User: The target is clitocypin-2, a cysteine protease inhibitor from the mushroom Clitocybe nebularis.

Target sequence: MASLEDGIYRLRAVTTHNPDPGVGGEYATVEGARRPVKAEPNTPPFFEQQIWQVTRNADGQYTIKYQGLNTPFEYGFSYDELEPNAPVIAGDPKEYILQLVPSTADVYIIRAPIQRIGVDVEVGVQGNTLVYKFFPVDGSGGDRPAWRFTRE

Starting 90-residue minibinder: SVSLREVIAILREAAKRAKGGERRNIEWAIDVFEKKGPSDEVAEEFLRLFELDMRALAALQSSPSIETFLAYLEAKGEAYGFATERIVNN

A model of the two together, with the target as the first chain:
């Protein structure tokens, strides 16, 4: 029953096998409307671009919306088509499943809720861009992209 | 002309009014200025870029749009890119 409280968070890229990699890291960073969400260090100027309102909807899924200083309000994690390595874009918010990584308090896999037999679609990083990664469901025990949600 | 000390004072006042990530950006700049001690000329140029960033933020807040959002992000990138290149890396 690990449901994340609604709130404003910074999202650090980690993995299920290394959920606490220490100092530094890269964070989900808005670059502009309809642009790919980037993975950037938590340094200036990016501090203001790394604040996300995470909200659980009535169906138990989540939206992840950019929540900077009085900025445009309707851009969040989104996609046009879900293909391997397609970018996560800052667009009309889509809903995601947040699955808590066992033995952590604040690390979640961000999963697109597509009904696809045998495949999980999860938000990860390629280069400095957030992308959708496809994994076979039977691949338990493999390292998966994950995100530490730190309350702002 | 404006001195380094005056620029720091202006930034401290701005930080008091700022929130979240914007406050963290300003506090970073203050720390860099105090530790590196750039010339008055360099500090004054940062202040000019910082004031443009703050005007772009005000424009975004009064007229939210794709265009005002991008202008704000560009102005912020210019101010802090200048600080990084001319003060931190120099």

What is the site like?

Expert: It consists mostly of target loops, including V30 to R35, N42 to P45 and L69 to Y75. A helical stretch supplies F47, E48 and Q49, and R10, Y66 and E152 also belong to it. Every structure and effect described here is computed, with no experimental confirmation. Each candidate is built on the best design so far, the incumbent, and compared with it.

User: Do G21Y, Q61H and F69L leave binding intact?

Expert: Probably not: predicted binding looks weaker. The replacements sit in binder helices 2, 3 and 4, respectively. Neither this candidate nor the starting design can be placed reliably on the target, so contacts offer no explanation. The start remains the incumbent.

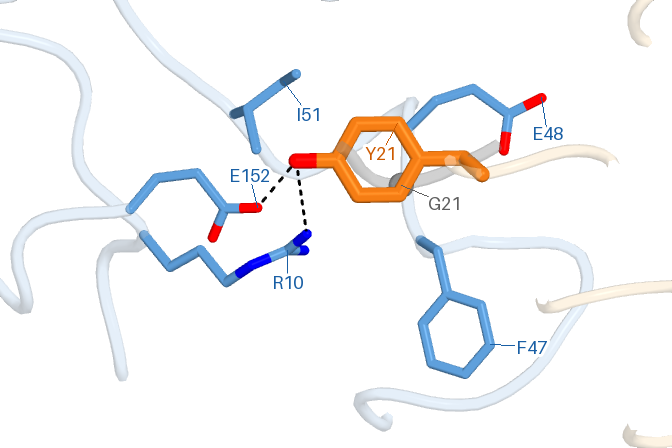
G21Y, with the old side chain gray, the new one orange, and target R10, F47, E48, I51 and E152 blue. Only one of the repeated predictions is pictured each time, with dashes for its possible hydrogen bonds; only those that persist from model to model count as bonds in the text.

User: Does the G21N, E22Q, T84Y variant show enhanced affinity?

Expert: Yes, predicted affinity is greatly enhanced, and a definite pose appears. In helix 2, N21 hydrogen-bonds to target R10 and E152 and rests against F47 and E48, while Q22 only grazes E48. In helix 4, Y84 lies against target P44 and hydrogen-bonds to its backbone. An amide both donates and accepts hydrogen bonds, which plausibly suits N21 to its oppositely charged partners, though no replacement can be credited alone. All three carry forward.

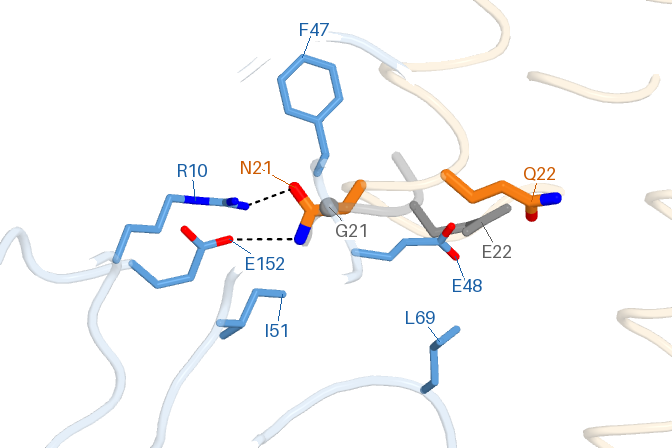
G21N and E22Q with target R10, F47, E48 and E152.

User: Does the binder bind better with Y72V, K76R and Y84D?

Expert: No, it is predicted to bind far worse. In the incumbent's helix 4, Y72 hydrogen-bonds to target E48, and K76 forms a salt bridge with E48 and hydrogen bonds to Q49 and the P45 backbone. Changing both, along with the Y84 ring, leaves no dependable pose.

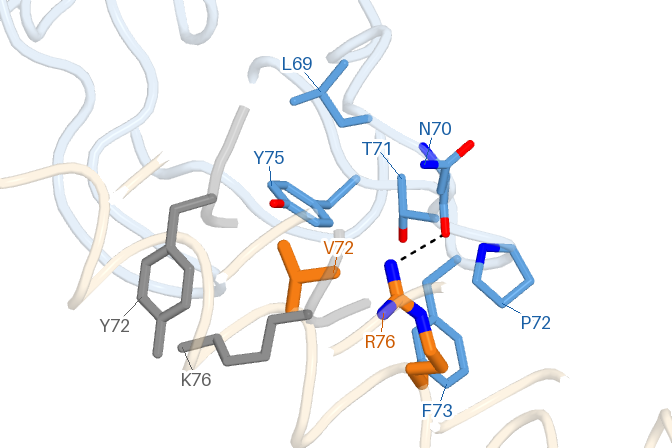
K76R and Y72V, with the old binder laid onto the new pose, near target L69 to F73 and Y75.

User: Do L60K and Y72K leave binding intact?

Expert: No, they severely impair modelled binding, and the pose becomes uncertain. Binder L60, in helix 3, had skimmed target L69 to T71, while Y72 lay against target E48 and L69. Lysine could in principle pair with E48, but it may be a poor substitute for a ring beside leucine.

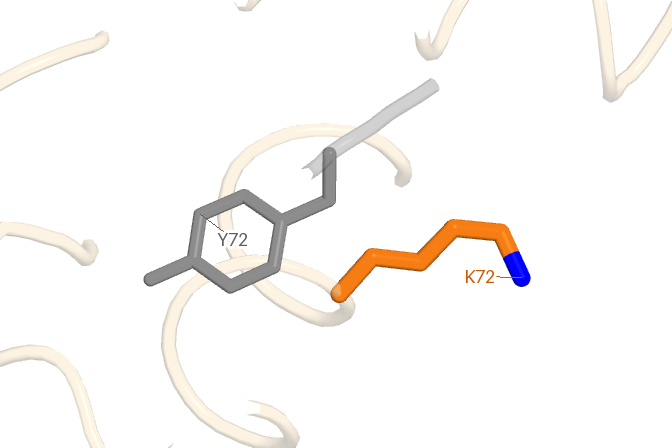
Y72K, with the old binder laid onto the new pose and no target residue close enough to draw.

User: Does the Y84F variant show enhanced affinity over the incumbent?

Expert: No, computed affinity is diminished. Without the hydroxyl, the hydrogen bond to the target's P44 backbone disappears and the ring only brushes T43 and P44. Binder K76 also loses its bond to target Q49, and new bonds from binder R24 and N25 do not compensate. This lone replacement suggests that the hydroxyl holds the ring in place.

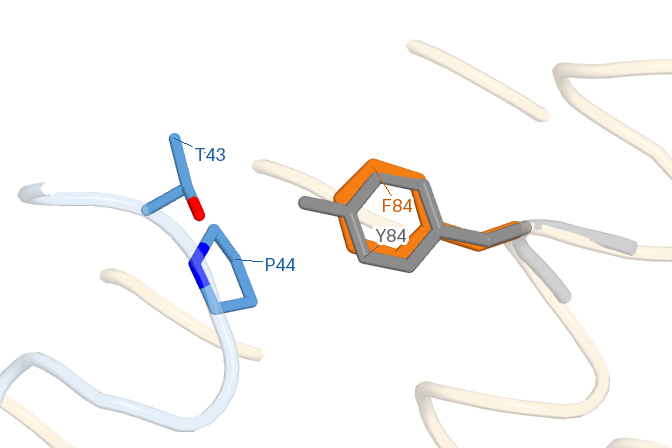
Y84F beside target T43 and P44.

User: Is binding better with L70W and K76I?

Expert: No, the prediction is far worse, with no settled pose. Binder L70 had leaned on target R35, where tryptophan may be too bulky. Isoleucine cannot reproduce the salt bridge or hydrogen bonds of binder K76. Either change could be responsible.

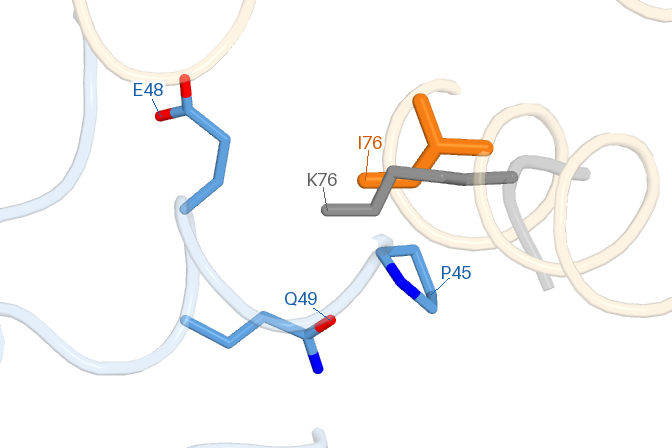
K76I with target P45, E48 and Q49.

User: Do F33M and I66E leave binding intact?

Expert: Yes, and they improve it in the prediction. Binder I66, in helix 4, simply touched target A33. E66 keeps that contact, reaches F73, and hydrogen-bonds to the A33 backbone and Y75. Binder position 33, in helix 2, has no lasting target contact either way, so the carboxylate's ability to accept hydrogen bonds is the likelier cause. Both replacements join the incumbent.

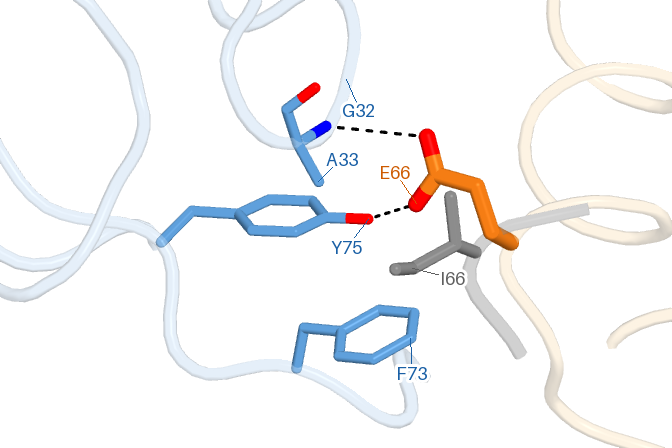
I66E among target G32, A33, F73 and Y75.

User: Does the N21V, S65L, F69M variant show enhanced affinity?

Expert: No, expected affinity is sharply diminished, and the binder's placement is unclear. Valine cannot make N21's side-chain bonds to target R10 and E152. Methionine removes the binder ring that lay against target L69, T71 and Y75, while S65, in a binder loop, had only grazed target P72. The effects cannot be separated.

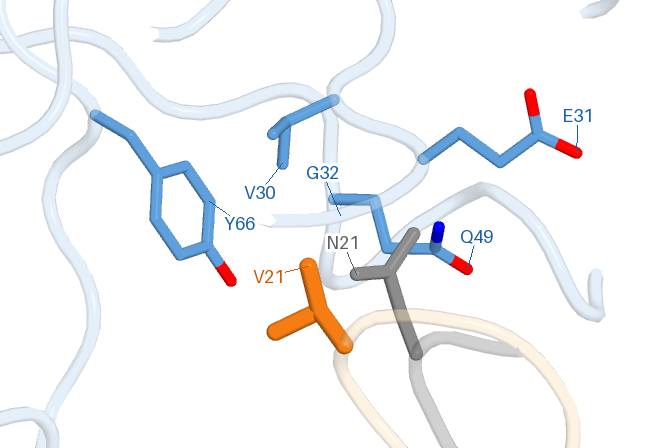
N21V, with the old binder laid onto the new pose, near target V30 to G32, Q49 and Y66.

User: Does the binder bind better with Q22I and P64S?

Expert: No, it is predicted to bind far worse, despite new contacts. I22 trades a light touch on target E48 for packing against L69. Loop residue P64 had rested on target N70; S64 bonds to that backbone and meets P72. However, binder N21 loses its bond to E152, and E66 its bonds to A33 and Y75. Perhaps the rigid proline helps keep those polar groups aligned.

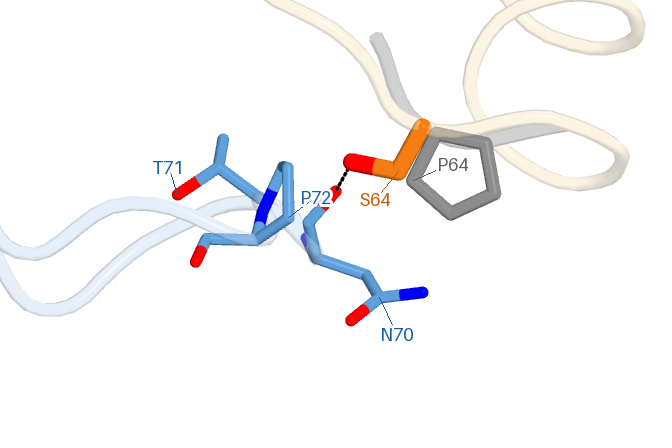
P64S beside target N70, T71 and P72.

User: Does G20K leave binding intact?

Expert: Yes, and modelled binding improves. G20, in helix 2, had no persistent target contact, whereas lysine's long, positive side chain forms a salt bridge with target E152, already a partner of binder N21. That added charge pair probably explains the gain, and K20 carries forward.

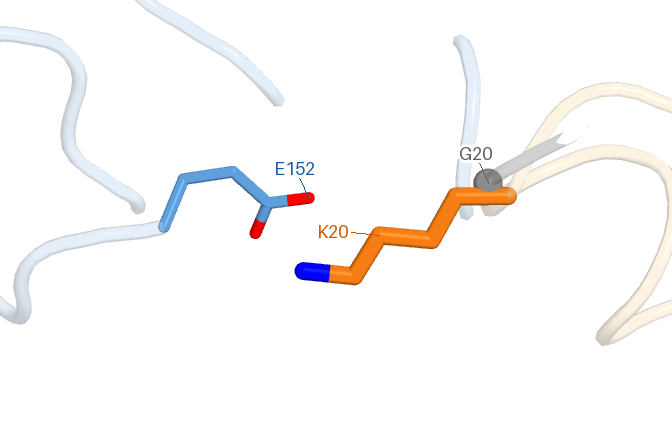
G20K with target E152.

User: Does the W28F, S65F variant show enhanced affinity?

Expert: No, predicted affinity falls steeply and no reliable pose remains. W28, in helix 2, had packed against target P44, and a smaller ring may cover that proline less well. Alternatively, a bulky residue at binder position 65 may not fit beside target P72.

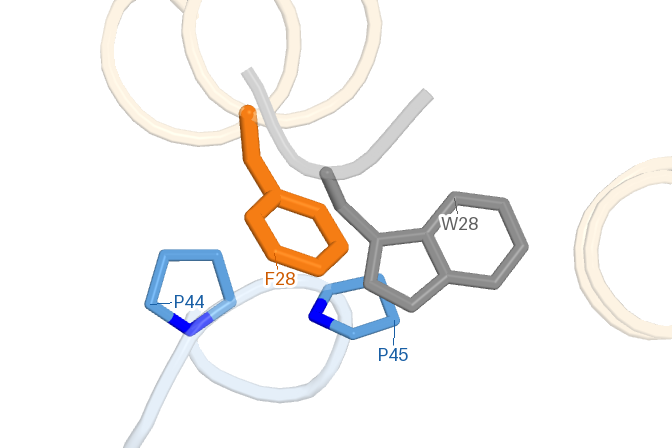
W28F, with the old binder laid onto the new pose, near target P44 and P45.

User: Is binding better with P64H?

Expert: No, computed binding is far worse. The binder proline that rested on target N70 is gone, and the pose is no longer well defined. With the earlier serine candidate, this suggests that the loop benefits from proline's compact shape or constrained backbone.

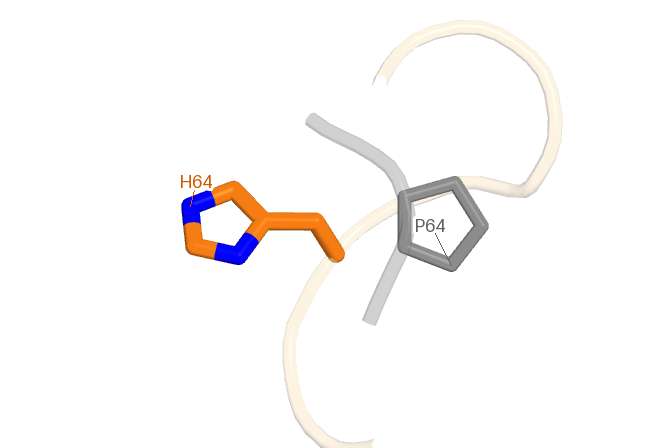
P64H, with the old binder laid onto the new pose and no target residue within drawing range.

User: Do Q61S and F69L leave binding intact?

Expert: No, they impair predicted binding. Binder F69 had nestled among target G32, Y66, L69, T71 and Y75, and leucine retains only Y75. Binder position 61 makes no stable contact in either form, so losing the broad ring is the more plausible cause.

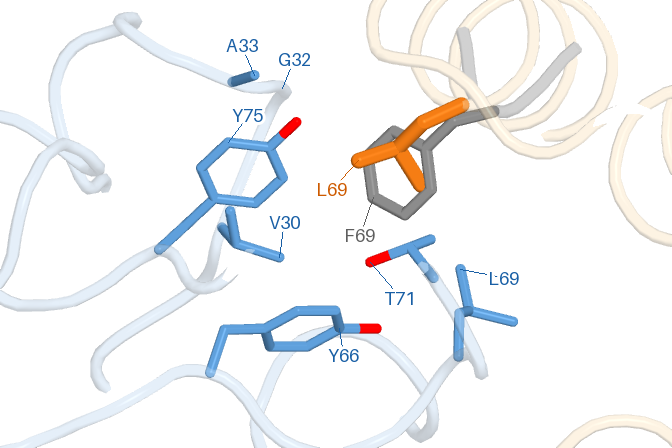
F69L among target G32, Y66, L69, T71 and Y75.

User: Does the N21M, L57W variant show enhanced affinity?

Expert: No, modelled affinity is diminished. M21 touches target E48 and E152 but lacks asparagine's hydrogen bonds. W57, in helix 3, newly reaches target L69, while binder L60 loses that same contact and binder F69 parts from target Y75. The added bulk may merely displace existing packing.

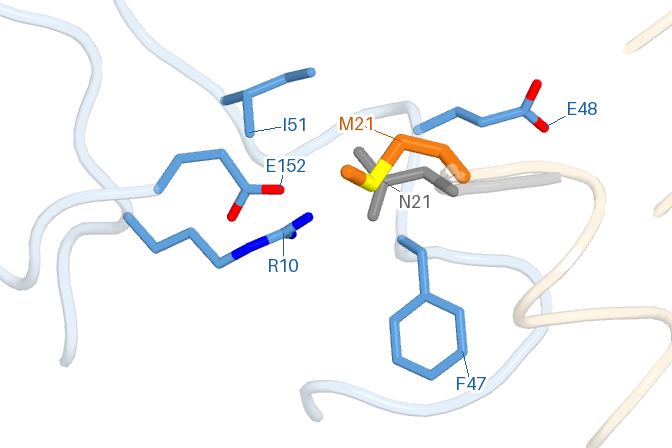
N21M with target R10, F47, E48 and E152.

User: Does the binder bind better with D31E, R48K and A58E?

Expert: No, the prediction is about the same. These positions in helices 2 and 3 make no sustained target contact before or after, which probably explains their tolerance. The incumbent stays.

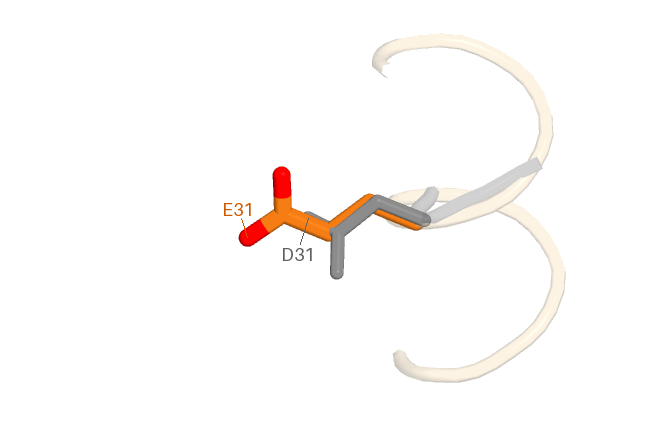
D31E, with no target residue near enough to draw.

User: Do N21L and Q61G leave binding intact?

Expert: No, binding is expected to weaken. L21 lies against target E48 and I51 but gives up the bonds to R10 and E152, and binder K20 loses its salt bridge. Leucine is close to asparagine in size, which points to polarity as the missing feature. G61, just brushing target N70, might also loosen helix 3.

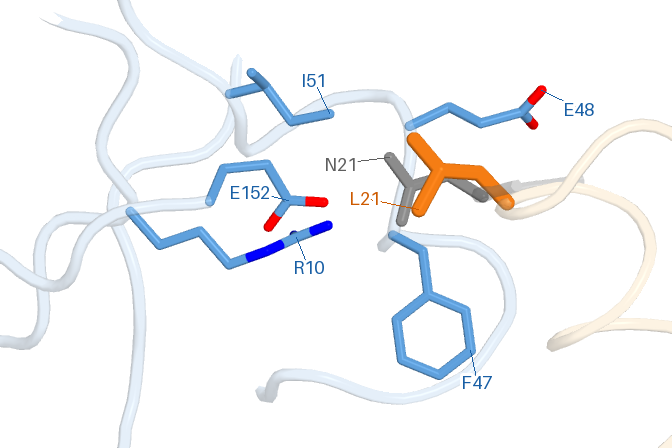
N21L with target R10, E48, I51 and E152.

User: Does the K76A, Y84G variant show enhanced affinity?

Expert: No, predicted affinity is greatly diminished. A76 still touches target P45, but lysine's salt bridge and hydrogen bonds are gone. G84 keeps none of tyrosine's hold on target T43 and P44. Binder Q22 gains bonds to target E48, apparently too little to compensate.

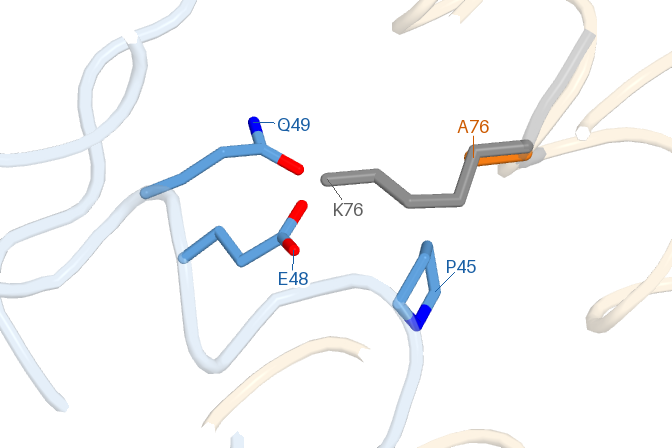
K76A with target P45, E48 and Q49.

User: Is binding better with E66F?

Expert: No, it is computed to be far worse, with no trustworthy pose. Phenylalanine cannot make glutamate's hydrogen bonds to target Y75 and the A33 backbone. Since isoleucine allowed a definite pose without those bonds, the ring's bulk probably matters too.

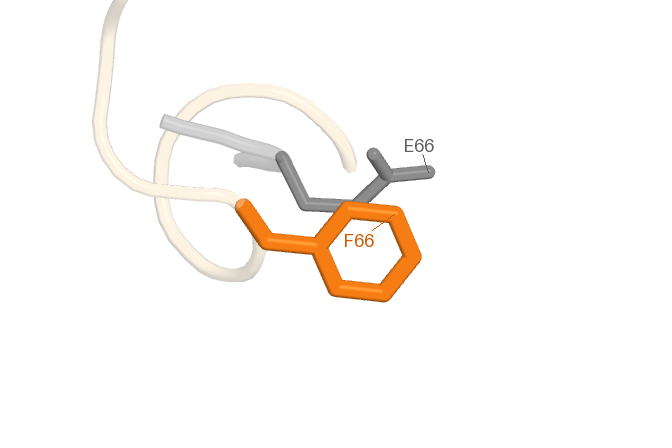
E66F, with the old binder laid onto the new pose and no target residue close enough to show.

User: Which design is best overall?

Expert: The incumbent carrying G20K, G21N, E22Q, F33M, I66E and T84Y. It is predicted to bind far better than the start, with a confidently modelled interface.

Final sequence: SVSLREVIAILREAAKRAKKNQRRNIEWAIDVMEKKGPSDEVAEEFLRLFELDMRALAALQSSPSEETFLAYLEAKGEAYGFAYERIVNN

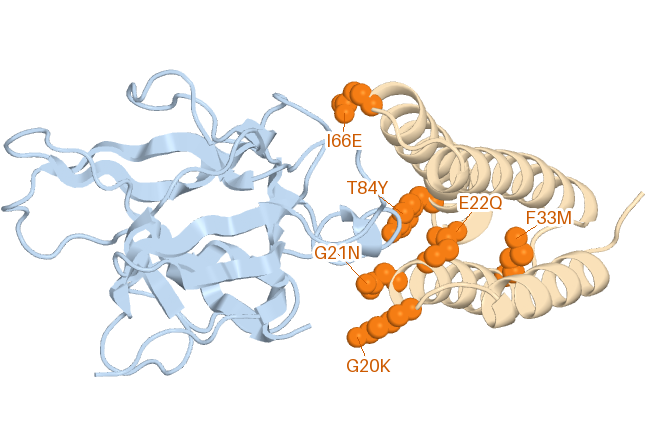
The final complex, with the target pale blue, the binder pale orange, and side chains that differ from the start as orange spheres.

User: What does this target want from a binder?

Expert: The predictions favor well-matched polar groups: on the binder, a positive K20 for target E152, an amide at 21 between R10 and E152, and a carboxylate at 66 for Y75 and the A33 backbone. Binder Y72 and K76 both engage target E48, although their replacements, like those at 21, always came with others.

They also favor rings against the target's loops. Binder W28, Y80 and Y84 gather around target P44, with Y84's hydroxyl bonding to its backbone. Binder F69 spans target G32, Y66, L69, T71 and Y75, and binder P64 rests on N70.

They argue against hydrophobic residues at binder position 21, phenylalanine at 66 or 84, and replacing P64, F69, Y72 or K76. New contacts appear to be a poor trade when they cost the established hydrogen bonds.